Scientist: The target is an ester cyclase from a Dehalococcoidia bacterium: MTIAQTQQIFEAFRIASNERWSDPEAMVALYSDAGAAAAYGSRDAMRHAETAWRIAFPDWRRDFTRVVIGEDSFAVVSRIRATNTGPFGGRPATNREVDFEGAAFFRVSNGLIDESVVVGQEALAATLNDQLGLK

The starting binder is a nanobody: EVQLVESGGGLVQPGGSLRLSCAASGSFFFVILMAWYRQAPGKGRELVAGIYITGRTTYADSVKGRFTISRDNAKNTLYLQMNSLRPEDTAVYYCAFYSLNAFGPRATEYWGQGTLVTVSS

Predicted structure:
């Protein structure tokens, strides 16, 4: 992989996170089967998780405040803002806002994400558990 | 942490029914899949049924129409209703939860210890 090729994958990721948020396949298609399995257990589990997030937070916005592009990897720092206007995990919408910062690292091979690491979700989990009645 | 405890296994005649339960305890996370697996003697572990965070279900072909997976979010319990049981359904049945972690890099698999189902005359 070249830096230019890896940057193209990052651009697709940015678009899938924003302009094409309503289409979970825009994100799922960026992952290899191995990458989806490593991160989510399977491609089908990933598809359902990505669908669930998009239902719960249709107005999701992801602002990339830092981006590092390497030959076979990219890393991001993002600020995420959304409102819970749809159901999540069988729980009704709360209409509360979330606003948090997180980071992620992605390894890429053969034009696809084959490894991902995401950090900073504890603030989201705590907010969603309290806001959505999850324990 | 999440702990999973299966119950409801036992000896049943062919054509009979059995209901397995999986009680989850601990903090509830972003559980993206709840599933039942089984392992017969001398065979590998196989997926029997799953229920995704969206509520969508999936079944192995060998159990479609006979088994029903369901969940009770109020009781943190996953169920498997097994009808029209056959000798080939004999196995140890395992409950598995796949959770995205607030603190970790990837999904964590949680497994119960298993419950034995024997279908025999």
């Amino acid at each position: 992989m070249t830096i230019a090729q890896t940057q193209q994958i990052f651009e697709a990721f940015r678009i899938a996170s924003n302009e094409r948020w309503s289409d979970p396949e825009a994100m799922v298609a960026l992952y290899s089967d191995a990458g989806a399995a490593a991160a989510y257990g399977s491609r089908d589990a990933m598809r359902h998780a990505e669908t669930a997030w998009r239902i719960a937070f249709p107005d999701w916005r992801r602002d990339f405040t830092r981006v590092v592009i390497g030959e076979d990897s990219f890393a991001v720092v993002s600020r995420i803002r959304a409102t819970n206007t749809g159901p999540f995990g069988g729980r009704p919408a709360t209409n509360r806002e979330v606003d948090f910062e997180g980071a992620a690292f992605f390894r890429v091979s053969n034009g696809l994400i084959d490894e991902s690491v995401v950090v900073g979700q504890e603030a989201l989990a705590a907010t969603l558990n309290d806001q959505l009645g999850l324990k | 942490e999440v702990q999973l405890v299966e119950s409801g296994g036992g000896l049943v005649q062919p054509g009979g029914s059995l209901r397995l339960s999986c009680a989850a305890s601990g903090s509830f996370f972003f559980v993206i899949l709840m599933a039942w697996y089984r392992q017969a003697p001398g065979k590998g572990r196989e997926l029997v049924a799953g229920i995704y965070i969206t509520g969508r279900t999936t079944y192995a072909d060998s159990v479609k129409g006979r088994f029903t997976i369901s969940r009770d979010n109020a009781k943190n319990t996953l169920y498997l209703q097994m009808n029209s049981l056959r000798p080939e359904d004999t196995a140890v049945y395992y409950c598995a939860f796949y959770s995205l972690n607030a603190f970790g890099p990837r999904a964590t698999e949680y497994w119960g210890q298993g419950t034995l189902v024997t279908v025999s005359s």

Where does it sit?

Colleague: Numbering each chain sequentially, it covers the target's helical residues around Tyr40, His48 and Glu122, the strand from Glu115 to Val118, and the loop around Phe88. All structures and binding effects here are computed, not measured. Each mutant is compared with the parent, the best design so far.

Scientist: In the nanobody's CDR3, Asn101 only grazes target Gln121. What does Asn101→Arg do?

Colleague: Predicted affinity rises, and this becomes the parent. Arg101 packs against the target's Ala39 and Val118 and hydrogen-bonds to Ser116, while new backbone bonds form with Gln121 and Ala38. Arginine's reach and many donors probably help fasten the loop to the strand.

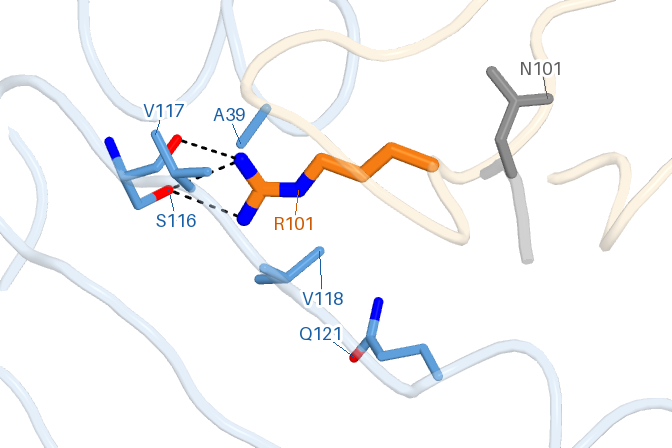
Asn101→Arg near Ala39, Ser116 and Val118, with the old side chain gray, the new one orange and target residues blue. Throughout, dashed lines are the polar contacts of just the one model drawn; the text follows the consensus of the predictions, so the two can differ.

Scientist: What about Gly55→Asp and Arg56→Ser in CDR2, with Tyr98→Arg in CDR3? Only Arg56 has a steady contact, against target His48.

Colleague: The mutant comes out ahead in the prediction, and all three carry forward. Arg98 hydrogen-bonds to the target's Tyr40 backbone and packs on Gly41. Ser56 just brushes His48, and Asp55 finds no lasting partner. Arg98 is a plausible contributor, but its effect isn't isolated.

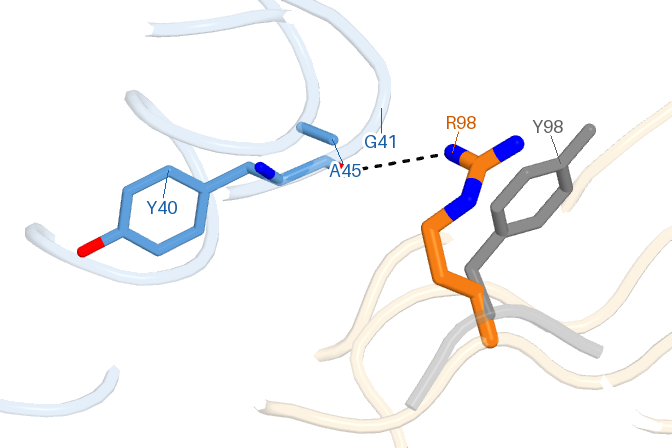
Tyr98→Arg beside the target's Tyr40, Gly41 and Ala45.

Scientist: Binder Thr54 hydrogen-bonds to target His48 and packs against it and Thr51. And Thr54→Tyr?

Colleague: Predicted affinity falls sharply, with no reliable placement for the nanobody. The ring may be too bulky so close to the helix.

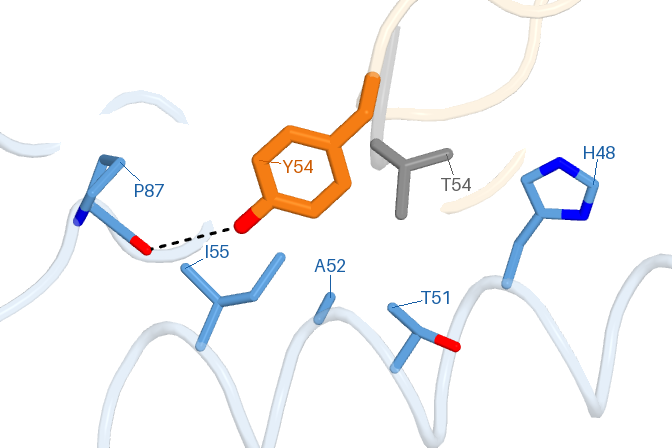
Thr54→Tyr near the target's His48, Thr51 and Ala52.

Scientist: Suppose Thr54→Ile comes with Phe28→Tyr and Tyr52→Gln. Phe28 skims target Arg91, and Tyr52 rests on Asp44, Ala45 and His48.

Colleague: The predicted effect is strongly negative, and the pose is uncertain. Isoleucine cannot keep threonine's hydrogen bond and glutamine lacks tyrosine's flat face, so either could be responsible.

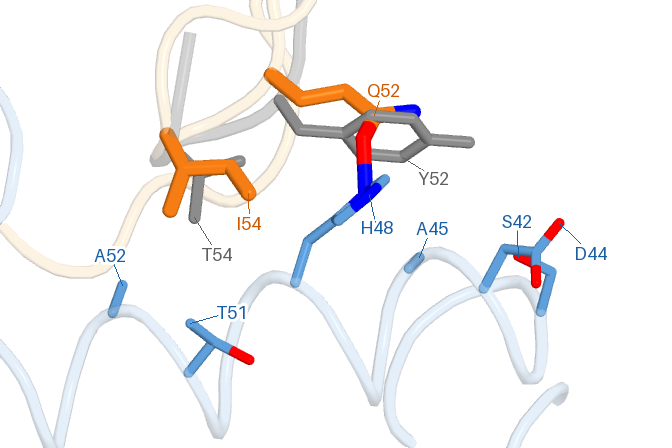
Thr54→Ile and Tyr52→Gln near the target's Asp44, Ala45, His48 and Thr51.

Scientist: How about Tyr52→Asn, Arg98→Tyr and Pro105→Lys? The first two have the contacts we've described, and Pro105 lightly touches the target's Ala38, Ala39 and strand.

Colleague: That lands far behind in the prediction, without a trustworthy pose. Losing the ring at 52 or arginine's backbone bond might matter, though the causes can't be separated.

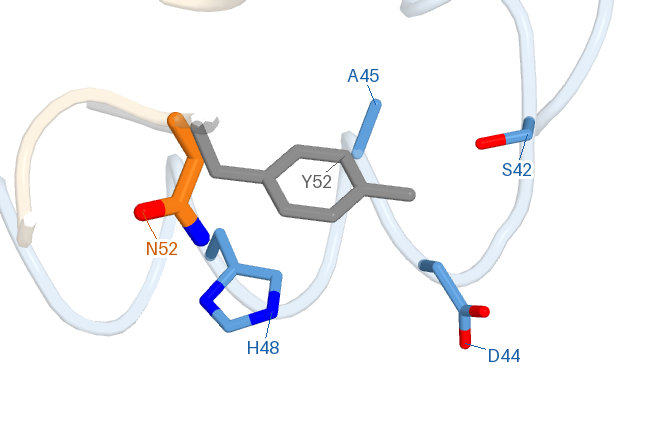
Tyr52→Asn near the target's Asp44, Ala45 and His48, with the mutant laid onto the parent's pose.

Scientist: Take Ile32→Tyr, Tyr52→Ile, Arg101→Tyr and Ala102→Thr. Ile32 packs on target Tyr40, Tyr52 on the His48 helix, Arg101 bonds to Ser116, and Ala102 grazes Val118 and Glu122.

Colleague: Predicted affinity is much lower, and no dependable complex emerges. Giving up Arg101 probably contributes, since it helped on its own.

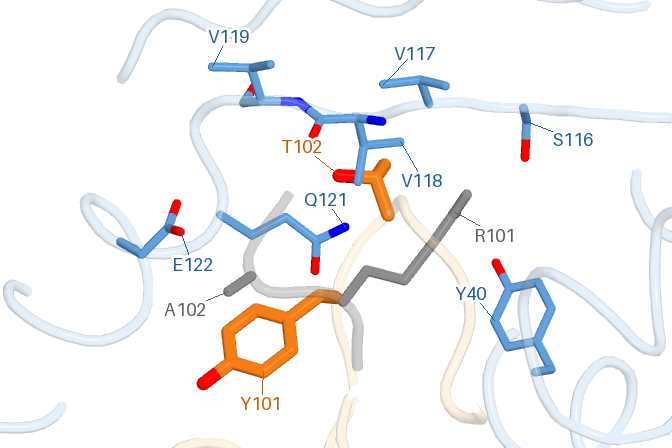
Arg101→Tyr and Ala102→Thr near the target's Ser116, Val118 and Glu122, with the mutant laid onto the parent's pose.

Scientist: And Thr54→Asp alone, replacing the threonine against target His48 and Thr51?

Colleague: It comes out behind in the prediction. Asp54 keeps the His48 hydrogen bond and trades Thr51 for Ala52, and binder Ser56 also bonds to His48. However, binder Ile53 moves from His48 to Ala49, and Ala107 loses its backbone bond to target Ala38. That loss, or the cost of partly burying a charge, may outweigh the gains.

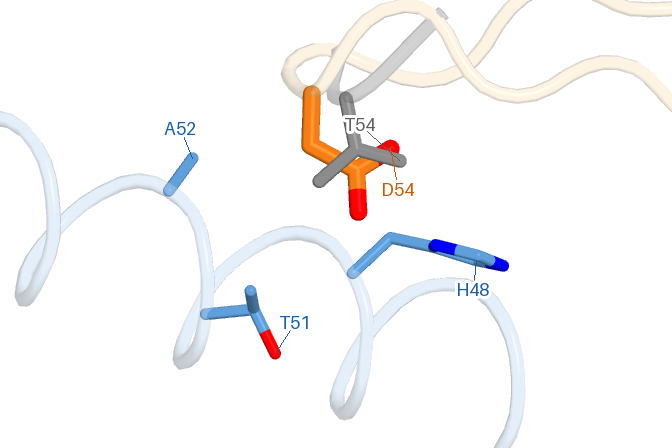
Thr54→Asp beside the target's His48, Thr51 and Ala52.

Scientist: In CDR3, Leu100 packs on target Tyr40 and Trp53, while Gly104 and Pro105 brush the strand. What of Leu100→Val, Gly104→Leu and Pro105→Leu?

Colleague: Predicted affinity falls. Val100 keeps Tyr40 but misses Trp53, Leu104 makes little contact, and Leu105 packs on Val118. Replacing both glycine and proline may disturb the loop's preferred shape.

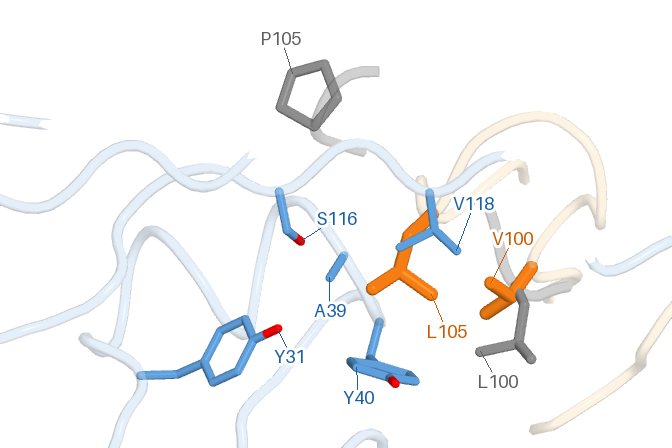
Pro105→Leu and Leu100→Val near the target's Tyr40 and Val118, with the parent laid onto the mutant's pose.

Scientist: Now combine Thr54→Asp, Leu100→Pro, Ala102→Arg and Ala107→Ser. Besides the contacts we've covered, Ala107 packs on target Tyr40 and has that backbone bond to Ala38.

Colleague: The predicted effect is positive, and the parent takes all four. Arg102 forms a salt bridge with target Glu122, and Ser107 adds hydrogen bonds to the backbone of Ala38 and Ala39. Asp54 and Ser56 both bond to His48, and Ile53 gains a backbone bond to Gly89, while Pro100 merely grazes Gln121. Asp54 alone was unfavorable, so the new CDR3 contacts may be compensating for it.

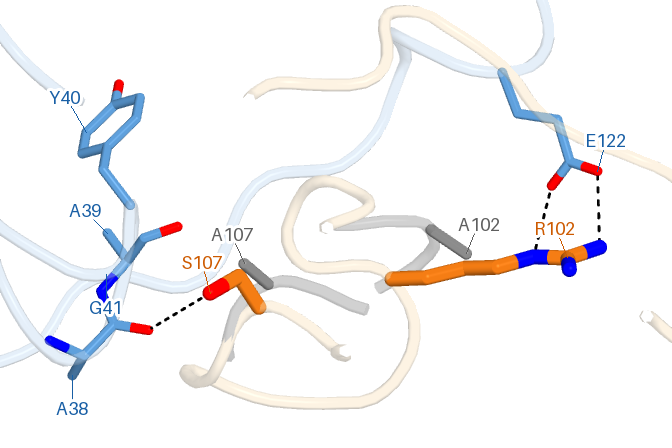
Ala107→Ser and Ala102→Arg near the target's Ala38, Ala39 and Glu122.

Scientist: Binder Ile53 now nestles among target Ala49, Ala52, Phe88 and Gly89. How does Ile53→His fare?

Colleague: Predicted affinity drops steeply, and the placement becomes unreliable. A flat, polar ring probably fits this nonpolar niche poorly.

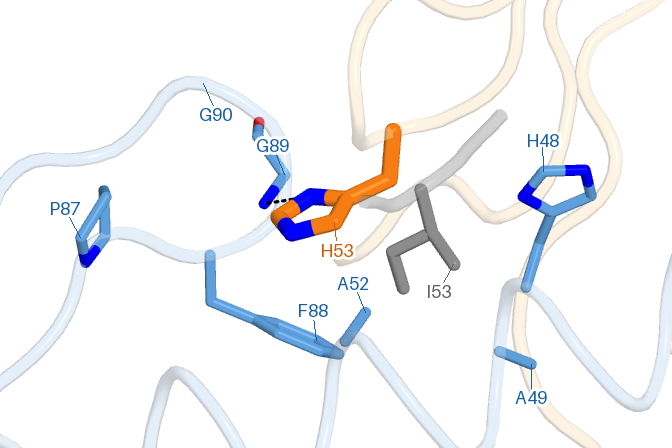
Ile53→His among the target's Ala49, Ala52, Phe88 and Gly89.

Scientist: What about Phe30→Gly, Arg98→Gln and Ser99→Phe? Phe30, in CDR1, packs into a target pocket including Trp53, Phe88, Leu124 and Leu128. Arg98 rests on Gly41, and Ser99 has no steady contact.

Colleague: Predicted affinity is lower, and the nanobody shifts. Gly30 and Phe99 hold nothing, while Gln98 bonds to the target's Tyr40 backbone. Binder Phe29 moves onto Phe88, Leu124 and Leu128, perhaps partly replacing the missing ring.

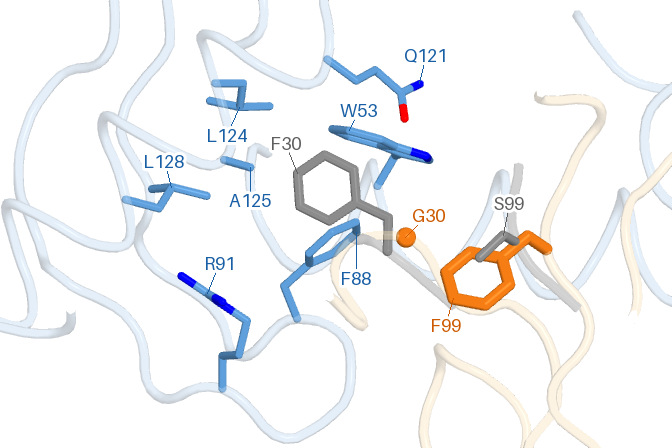
Phe30→Gly and Ser99→Phe, with the target's Trp53, Phe88, Leu124 and Leu128.

Scientist: And Phe30→Asn, in that same pocket, with Asp55→Glu, Arg106→Leu and Ser107→Thr? Asp55 skims target Gly90, Arg106 packs on Ala38, and Ser107 bonds to the Ala38 and Ala39 backbone.

Colleague: This mutant comes out far behind in the prediction. Asn30 bonds to target Gln121 but gives up the pocket packing, and Thr107 packs on Ala39 and Tyr40 without serine's bonds. Leu106 keeps Ala38, Glu55 has no steady partner, and bonds to Gly89 and Gly90 vanish. Several losses probably add up.

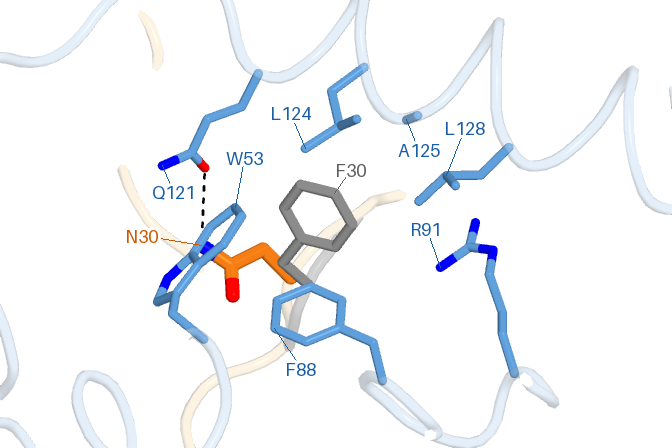
Phe30→Asn near the target's Trp53, Phe88, Gln121 and Leu124.

Scientist: Binder Phe29 lies on target Gln121, Glu122 and Ala125. What happens with Phe29→Ser?

Colleague: The predicted effect is negative. Ser29 still touches Glu122 and its backbone bonds to Arg91, but binder Arg101 loses a hydrogen bond to target Tyr40. Serine likely covers too little of the helix.

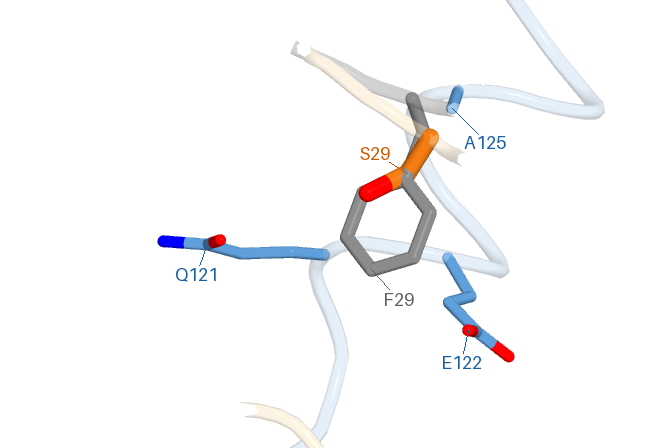
Phe29→Ser beside the target's Gln121, Glu122 and Ala125.

Scientist: And Arg102→Pro, at the salt bridge with target Glu122?

Colleague: Predicted affinity falls. Pro102 only brushes the strand and Glu122, and neighboring Arg101 lets go of target Ala39, Tyr40 and Ser116. Both the missing charge and proline's constrained backbone could be at work.

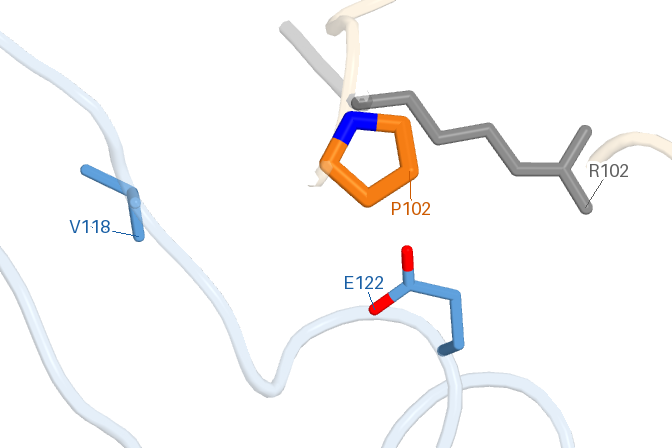
Arg102→Pro near the target's Val118 and Glu122.

Scientist: Consider Ser27→Lys, Ile32→Tyr, Ser56→Leu and Arg102→Thr. Ser27 grazes target Glu122, Ile32 packs on Tyr40, Ser56 bonds to His48, and Arg102 makes the salt bridge.

Colleague: Predicted affinity is far lower, and the pose moves. Lys27's backbone bonds to target Asn129, Tyr32 bonds to Glu122, Leu56 packs on Ala45 and His48, and Thr102 meets Val117 and Val118. These apparently don't make up for the salt bridge and Ile53's lost hold on Ala52 and Gly89.

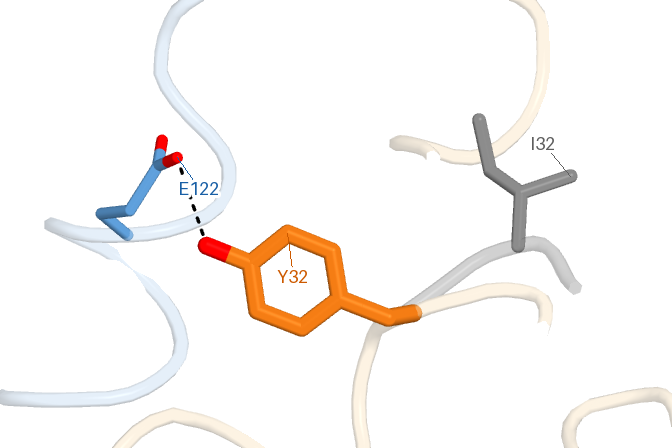
Ile32→Tyr near the target's Glu122, with the parent laid onto the mutant's pose.

Scientist: Which design is best overall?

Colleague: The one carrying Thr54→Asp, Gly55→Asp, Arg56→Ser, Tyr98→Arg, Leu100→Pro, Asn101→Arg, Ala102→Arg and Ala107→Ser. Its predicted affinity is far higher than the start's, and its interface is modelled with confidence: EVQLVESGGGLVQPGGSLRLSCAASGSFFFVILMAWYRQAPGKGRELVAGIYIDDSTTYADSVKGRFTISRDNAKNTLYLQMNSLRPEDTAVYYCAFRSPRRFGPRSTEYWGQGTLVTVSS

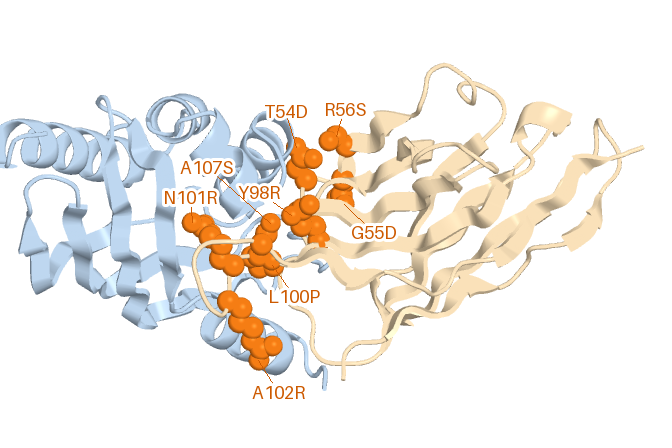
The final complex, with the target pale blue, the binder pale orange and side chains differing from the start as orange spheres.

Scientist: So what does this target want?

Colleague: The predictions favor nonpolar side chains on its helices: phenylalanine at binder 29 over Ala125, phenylalanine at 30 in the Trp53 and Phe88 pocket, and isoleucine at 53 beside Ala52. In CDR3 they favor arginine at 101 reaching Ser116 and arginine at 102 pairing with Glu122.

Less certainly, since these only changed in groups, they favor keeping Ile32 and Tyr52, with Arg98 against target Gly41 and Ser107 bonding to the backbone at Ala38 and Ala39. Target His48 suits small hydrogen-bonding partners at binder 54 and 56, though Asp54 succeeds only alongside other changes. The predictions disfavor a bulky ring at 54, histidine at 53, proline at 102, and shrinking either of the phenylalanines at 29 and 30.